# Shaping a nanobody against a LEA-2 domain protein

The target is a late embryogenesis abundant protein of the LEA-2 subgroup from a Chitinophagaceae bacterium, possibly a single domain of it.

Target sequence: MKSWIGPTLLVVLLSSCKTKSLEYLSFENFKVAKLGFPQSTISLNVVCYNPNKFGLNLTNLESDVFINKEYLGKAILDSTIIVPRKDTFLIPVKMDVKMGGTMNTILQLMGNGADSTTLLIKFEGKARLKKSGMNLSYPIQYEEMKVLKF

Starting nanobody: QVQLVESGGGVVQTGDSLMLSCTVSGHVSDFSILGWFRQTPRKQREFVAAIYYGSDDPIYGNSVKGRFTVSRDNAKNMVYLRMNSLKPEDTAVYFCAVILFDFFVNSDPSITVYWGQGTQVTVSS

This is the structural model for those sequences.
Amino acid sequence: MKSWIGPTLLVVLLSSCKTKSLEYLSFENFKVAKLGFPQSTISLNVVCYNPNKFGLNLTNLESDVFINKEYLGKAILDSTIIVPRKDTFLIPVKMDVKMGGTMNTILQLMGNGADSTTLLIKFEGKARLKKSGMNLSYPIQYEEMKVLKF
Amino acid sequence: QVQLVESGGGVVQTGDSLMLSCTVSGHVSDFSILGWFRQTPRKQREFVAAIYYGSDDPIYGNSVKGRFTVSRDNAKNMVYLRMNSLKPEDTAVYFCAVILFDFFVNSDPSITVYWGQGTQVTVSS
Repeated sequence: MKSWIGPTLLVVLLSSCKTKSLEYLSFENFKVAKLGFPQSTISLNVVCYNPNKFGLNLTNLESDVFINKEYLGKAILDSTIIVPRKDTFLIPVKMDVKMGGTMNTILQLMGNGADSTTLLIKFEGKARLKKSGMNLSYPIQYEEMKVLKF
Repeated sequence: QVQLVESGGGVVQTGDSLMLSCTVSGHVSDFSILGWFRQTPRKQREFVAAIYYGSDDPIYGNSVKGRFTVSRDNAKNMVYLRMNSLKPEDTAVYFCAVILFDFFVNSDPSITVYWGQGTQVTVSS
């Protein structure tokens, strides 16, 4: 049985309007469009669930991304997204990342014969949504531990 | 399938320069990093230097920064390590590596590493 911890959104507006937080499920289709210095360009789809009985439009998303407390860059929504009621949806994001410190650490651990390392991935940012002509803003604050196997 | 063969090792004096070469055979993607590592008999293997396959962006270990230069020639399927101002502490077996990131599965991310056989570098006092 999969155990998912959905993204934690600050729910001040949800309490006022009976709007439930959108839930993070996973990500998929991770691609490296450019691997390089000073930045790499990556893209991915964030898989989310809308538990509300109504749909929304996700008009903007910006999130800072960290691995093991190193700031990597800012993830930005690739397009405006229709968020269907009671359904999963994909958020295509693109970001330019700097991984110099993290990459050096990974290479050192790999050289030392480690079998794996843990990556604490953190998102901090804001999403903007539109419901029935109302503009809503939600904070994004989410952490996930991933194991990078060598 | 990737195969790696190092060459250019040998015995040199403190202060000398030496260039190691690595011939890379097989399919190497733009998602690869080409690297150099070194090992002494009683120490852990140490990261020395790496370069992205898709660009000329180097990454250096702290102990060699400013003295060593990594480069590549994809047309010749070669990666190089130029070592300047060599010290006895640089004595080691030097390994070439190709590091592949596997980001295209729905599981946790992983790395696959292909290692060369190693070449000995000995720096005399």

The site is largely hydrophobic. Target M103, L107 and M110 lie on a helix, residues 30 to 37 run from a strand into a loop, and the strand carrying L148 and K149 pairs with the binder's CDR3 backbone. Numbering is sequential along each chain.

All structures and binding effects here are computed and would need confirming by experiment. Each mutant is built on the reference, the best design so far.

## 1. Position 113

The mutation is V to Y at position 113, where the CDR3 valine rests on target M110. The mutant is predicted to stick about as well as the reference, which stays. The tyrosine keeps that contact and reaches target F150, so there seems to be room for a ring but little reward.

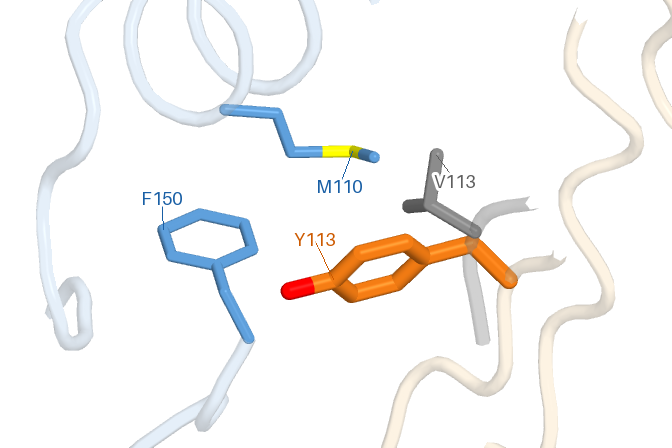
V to Y at position 113 beside target M110 and F150, with the old side chain gray, the new one orange and the target blue. In every panel, a dashed line is a polar contact in that particular model; the text goes by what most predictions agree on, which may be fewer bonds.

## 2. Positions 52, 109 and 110

This mutant combines Y to F at position 52, P to G at 109 and S to T at 110. Binder Y52 touches target L35 and G36, while P109 and S110 lie against target L148 and K149, respectively. According to the prediction, it binds much like the reference and is set aside. F52 meets target L35 and F37. G109 gives up its packing but keeps the backbone hydrogen bond to target K149, which may matter more.

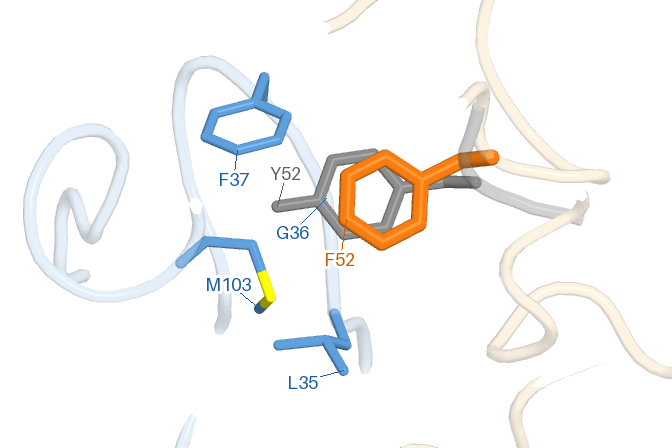
Y to F at position 52, with target L35, G36, F37 and M103.

## 3. Positions 54, 104, 109 and 110

Next come G to E at position 54, F to L at 104, P to D at 109 and S to T at 110. Binder G54 has no steady partner, F104 touches target K31, and the other two follow target L148 and K149. The computed call is that binding is up, and this becomes the reference. D109 forms a salt bridge with target K146, and binder R45 and E46 gain hydrogen bonds to the target backbone at M110 and G111. No single mutation can take the credit.

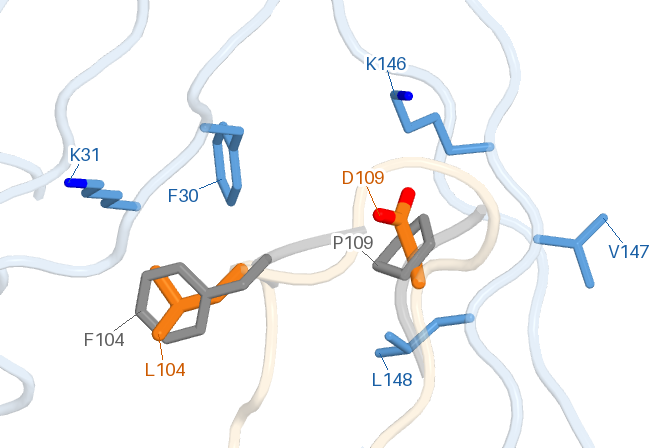
P to D at position 109 and F to L at 104, with target F30, K31, K146 and L148.

## 4. Positions 57, 104 and 109

The mutations are D to A at position 57, L to E at 104 and D to Q at 109. Binder D57 sits against target F37, L104 grazes target F30 and K31, and D109 makes the salt bridge. This binder is expected to stick better than the reference and replaces it. The salt bridge goes, while the backbone bond to target K149 stays. Taking a charge off target F37 may help, though that change is not isolated.

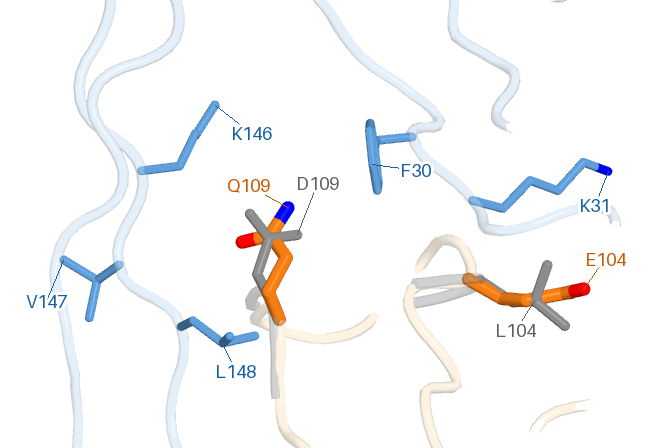
D to Q at position 109 and L to E at 104, with target F30, K31, K146 and L148.

## 5. Position 31

F to L at position 31 replaces a CDR1 ring lying on target V32 and A33. The prediction has this variant binding better than the reference, so it is carried forward. The leucine touches target V32 and K34, and a smaller side chain may simply fit this strand more comfortably.

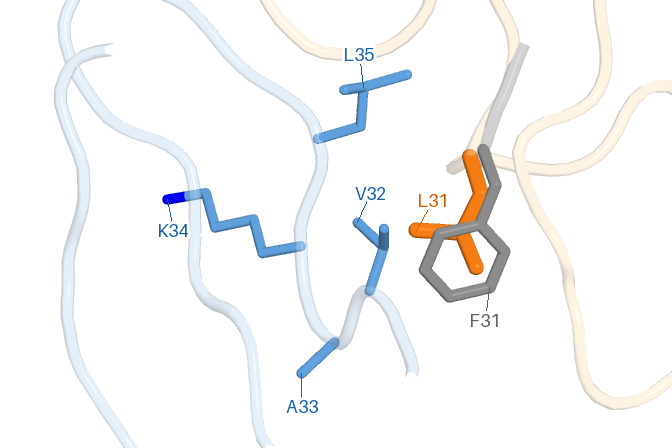
F to L at position 31, along target V32 to L35.

## 6. Positions 52, 59, 103 and 111

Here we have Y to R at position 52, I to T at 59, F to T at 103 and I to S at 111. In that order, the old residues cover target L35 to F37; L107; F30, V32 and L148; and M110, L148 and F150. Predicted binding is sharply down, and the reference stands. The mutant cannot be placed reliably on the target, so its contacts are unknown. Putting polar groups against so much hydrophobic surface is the likely cause.

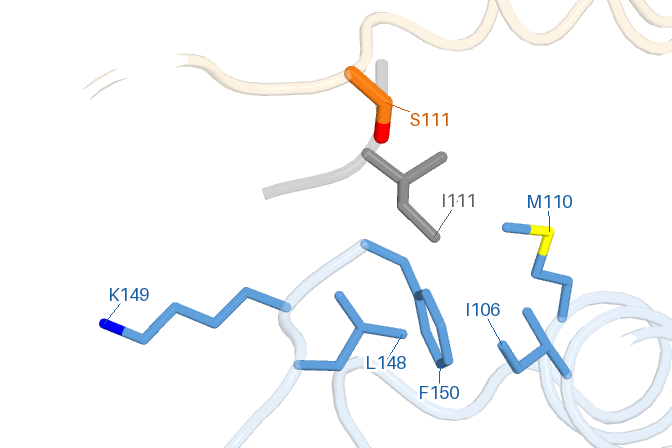
I to S at position 111, laid onto the reference's pose, with target I106, M110, L148 and F150.

## 7. Position 31

L to N at position 31 puts an amide where leucine touches target V32 and K34. The binder is modelled to hold about as well as the reference, so leucine stays. The asparagine hydrogen-bonds to the backbone of target V32 and L35 and leans on L35. Those bonds may only repay the cost of burying a polar group.

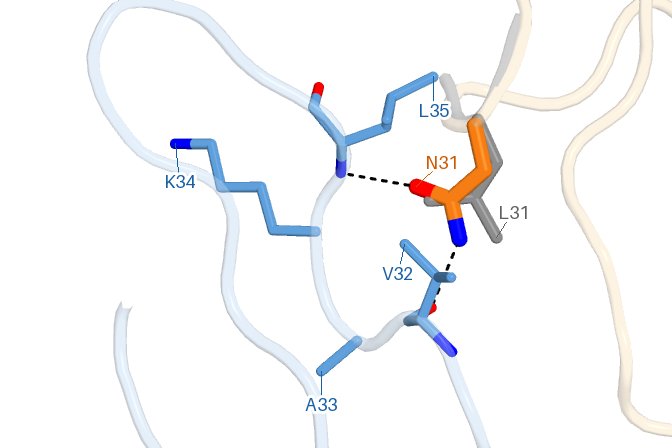
L to N at position 31, along target V32 to L35.

## 8. Positions 99, 104 and 111

This mutant carries I to Y at position 99, E to Y at 104 and I to L at 111. Binder I99 touches target M110, E104 has no steady contact, and I111 nestles among target M110, L148 and F150. By the prediction, it binds far worse than the reference and is dropped. Y99 reaches target L107, but L111 loses target L148 and the backbone bond to K149. Binder E46 also loses its bond to target G111. Extra bulk at 99 or altered branching at 111 may unseat the binder.

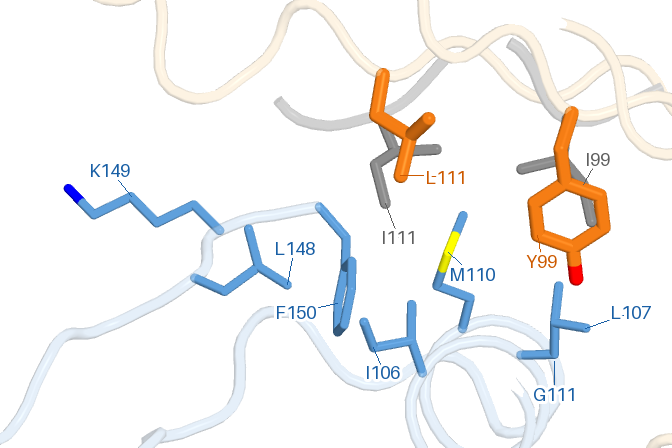
I to L at position 111 and I to Y at 99, with target L107, M110, L148, K149 and F150.

## 9. Position 52

Y to G at position 52 removes the CDR2 ring covering target L35, G36 and F37. The computed call is that binding is down, and tyrosine stays. Glycine only brushes target F37. Binder I33 and I59 pick up contacts with that residue, but apparently cannot replace the ring's broad coverage of the loop.

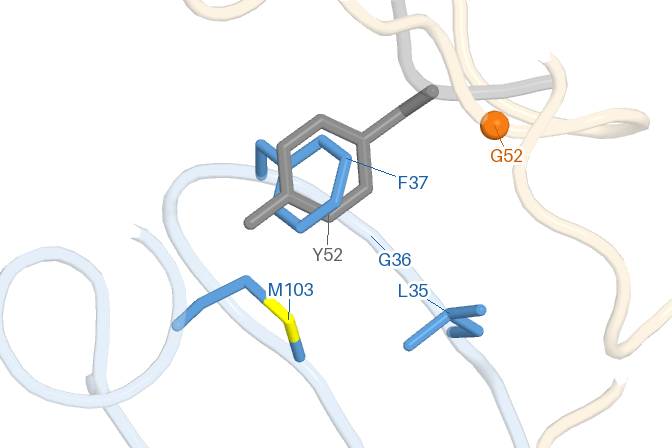
Y to G at position 52, with target L35, G36, F37 and M103.

## 10. Position 110

T to Y at position 110 enlarges a residue lying against target K149. The mutant is expected to stick about as well as the reference, which is retained. The tyrosine finds only the same lysine, suggesting that its extra surface goes mostly unused.

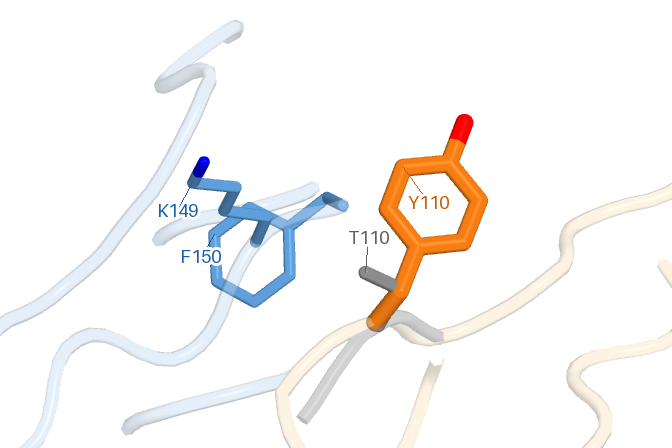
T to Y at position 110, with target K149 and F150.

## 11. Position 57

A to T at position 57 alters a CDR2 contact with target F37. According to the prediction, this variant binds much as the reference does, and alanine stays. Threonine meets the same ring, so either small, uncharged side chain seems adequate.

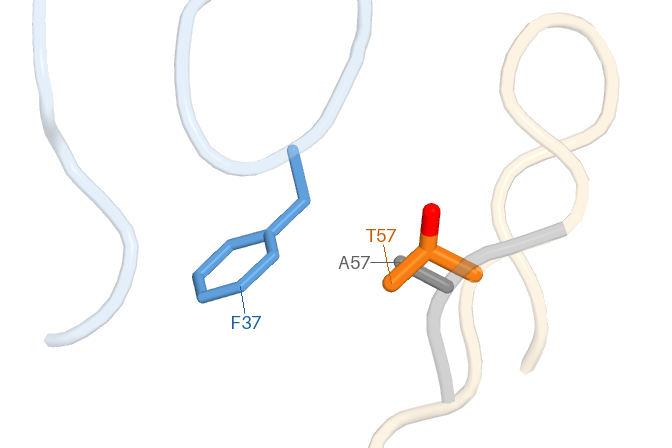
A to T at position 57, beside target F37.

## 12. Position 109

Q to D at position 109 brings back aspartate where glutamine touches target L148 and bonds to the K149 backbone. Predicted binding is essentially flat, and glutamine stays. The aspartate keeps the backbone bond, loses the packing and does not recover its salt bridge. This suggests that the gain in mutant 4 owes more to position 57 or 104.

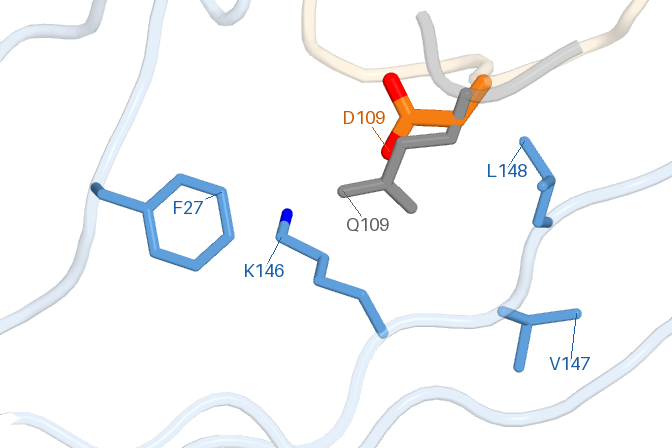
Q to D at position 109, with target F27, K146, V147 and L148.

## 13. Positions 52, 101, 109 and 113

The mutations are Y to F at position 52, F to L at 101, Q to P at 109 and V to T at 113. Binder Y52 covers target L35 to F37, F101 bridges target L35 and M103, Q109 touches target L148, and V113 meets target M110. This binder is predicted to stick far worse than the reference and is discarded. L101 no longer reaches target M103, and binder I111 loses target M110. The other mutated positions keep their partners, so the lost ring at 101 is a suspect, though a hydroxyl at 113 could also cost.

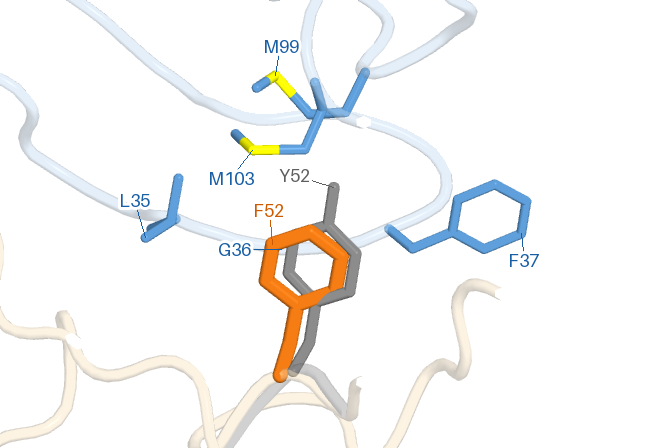
Y to F at position 52, with target L35, G36, F37, M99 and M103.

## 14. Position 30

D to R at position 30 reverses the charge of a CDR1 residue that skims target L35. In the prediction, the variant binds about the same as the reference and is not kept. Arginine makes the same glancing contact, so charge probably matters little at this edge.

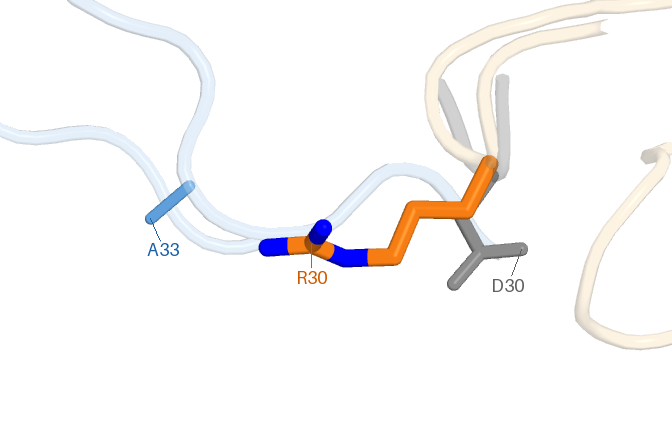
D to R at position 30, near target A33.

## 15. Positions 30, 101 and 111

This mutant joins D to N at position 30, F to W at 101 and I to M at 111. Binder D30 skims target L35, F101 spans target L35 and M103, and I111 sits among target M110, L148 and F150. The computed call is that binding is down, so the reference stands.

Yet N30 gains hydrogen bonds to the target backbone, W101 adds target V32, M99 and L148, and M111 adds target M103 and I106. Meanwhile binder I33, F103 and T110 lose their contacts with target M103, L148 and K149, respectively. The larger or longer side chains may crowd their neighbours, but the contacts alone do not explain the result.

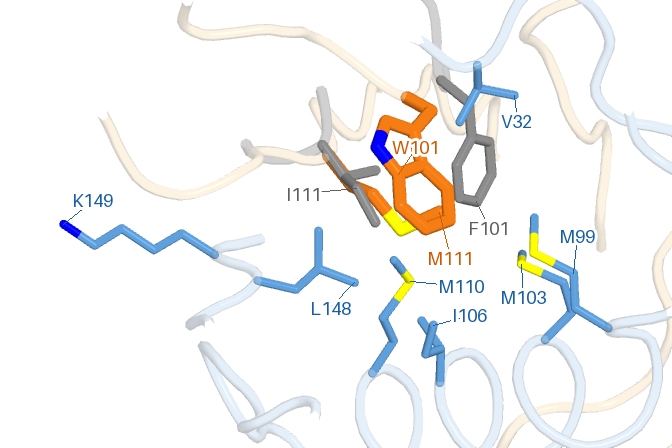
I to M at position 111 and F to W at 101, with target V32, M99, M103, I106, M110 and L148.

## What this target wants

The best design is mutant 5, predicted to bind far better than the start. It has acquired L31, E54, A57, E104, Q109 and T110.

Final sequence: QVQLVESGGGVVQTGDSLMLSCTVSGHVSDLSILGWFRQTPRKQREFVAAIYYESDAPIYGNSVKGRFTVSRDNAKNMVYLRMNSLKPEDTAVYFCAVILFDFEVNSDQTITVYWGQGTQVTVSS

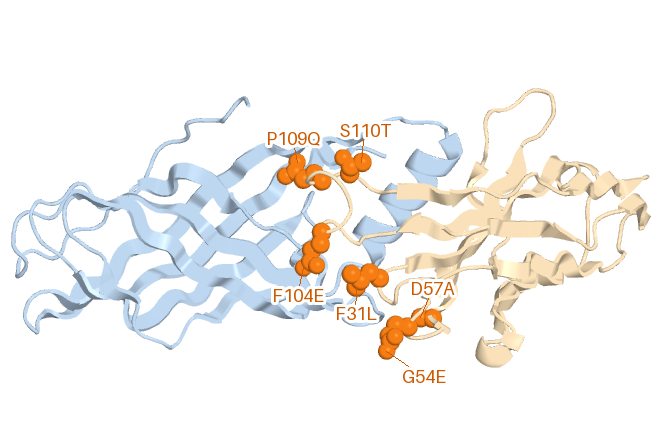
The final complex, with the target pale blue, the binder pale orange and side chains that differ from the start as orange spheres.

The predictions favor a well-fitted hydrophobic core. On the binder, that means an aromatic ring at 52 over the target's L35 loop, F101 reaching target M103, F103 against target F30 and V32, and I59, I99 and I111 along the target helix. Of these, only 52 is tested alone. The best model also keeps backbone bonds from binder 109 and 111 to target K149, and from binder E46 to target G111.

Around that core, the predictions favor leucine or asparagine over phenylalanine at binder position 31, accept alanine or threonine at 57, and tolerate the single substitutions tried at 30, 109, 110 and 113. They argue against removing the ring at 52, making several core residues polar, or reshaping the core just to add contacts.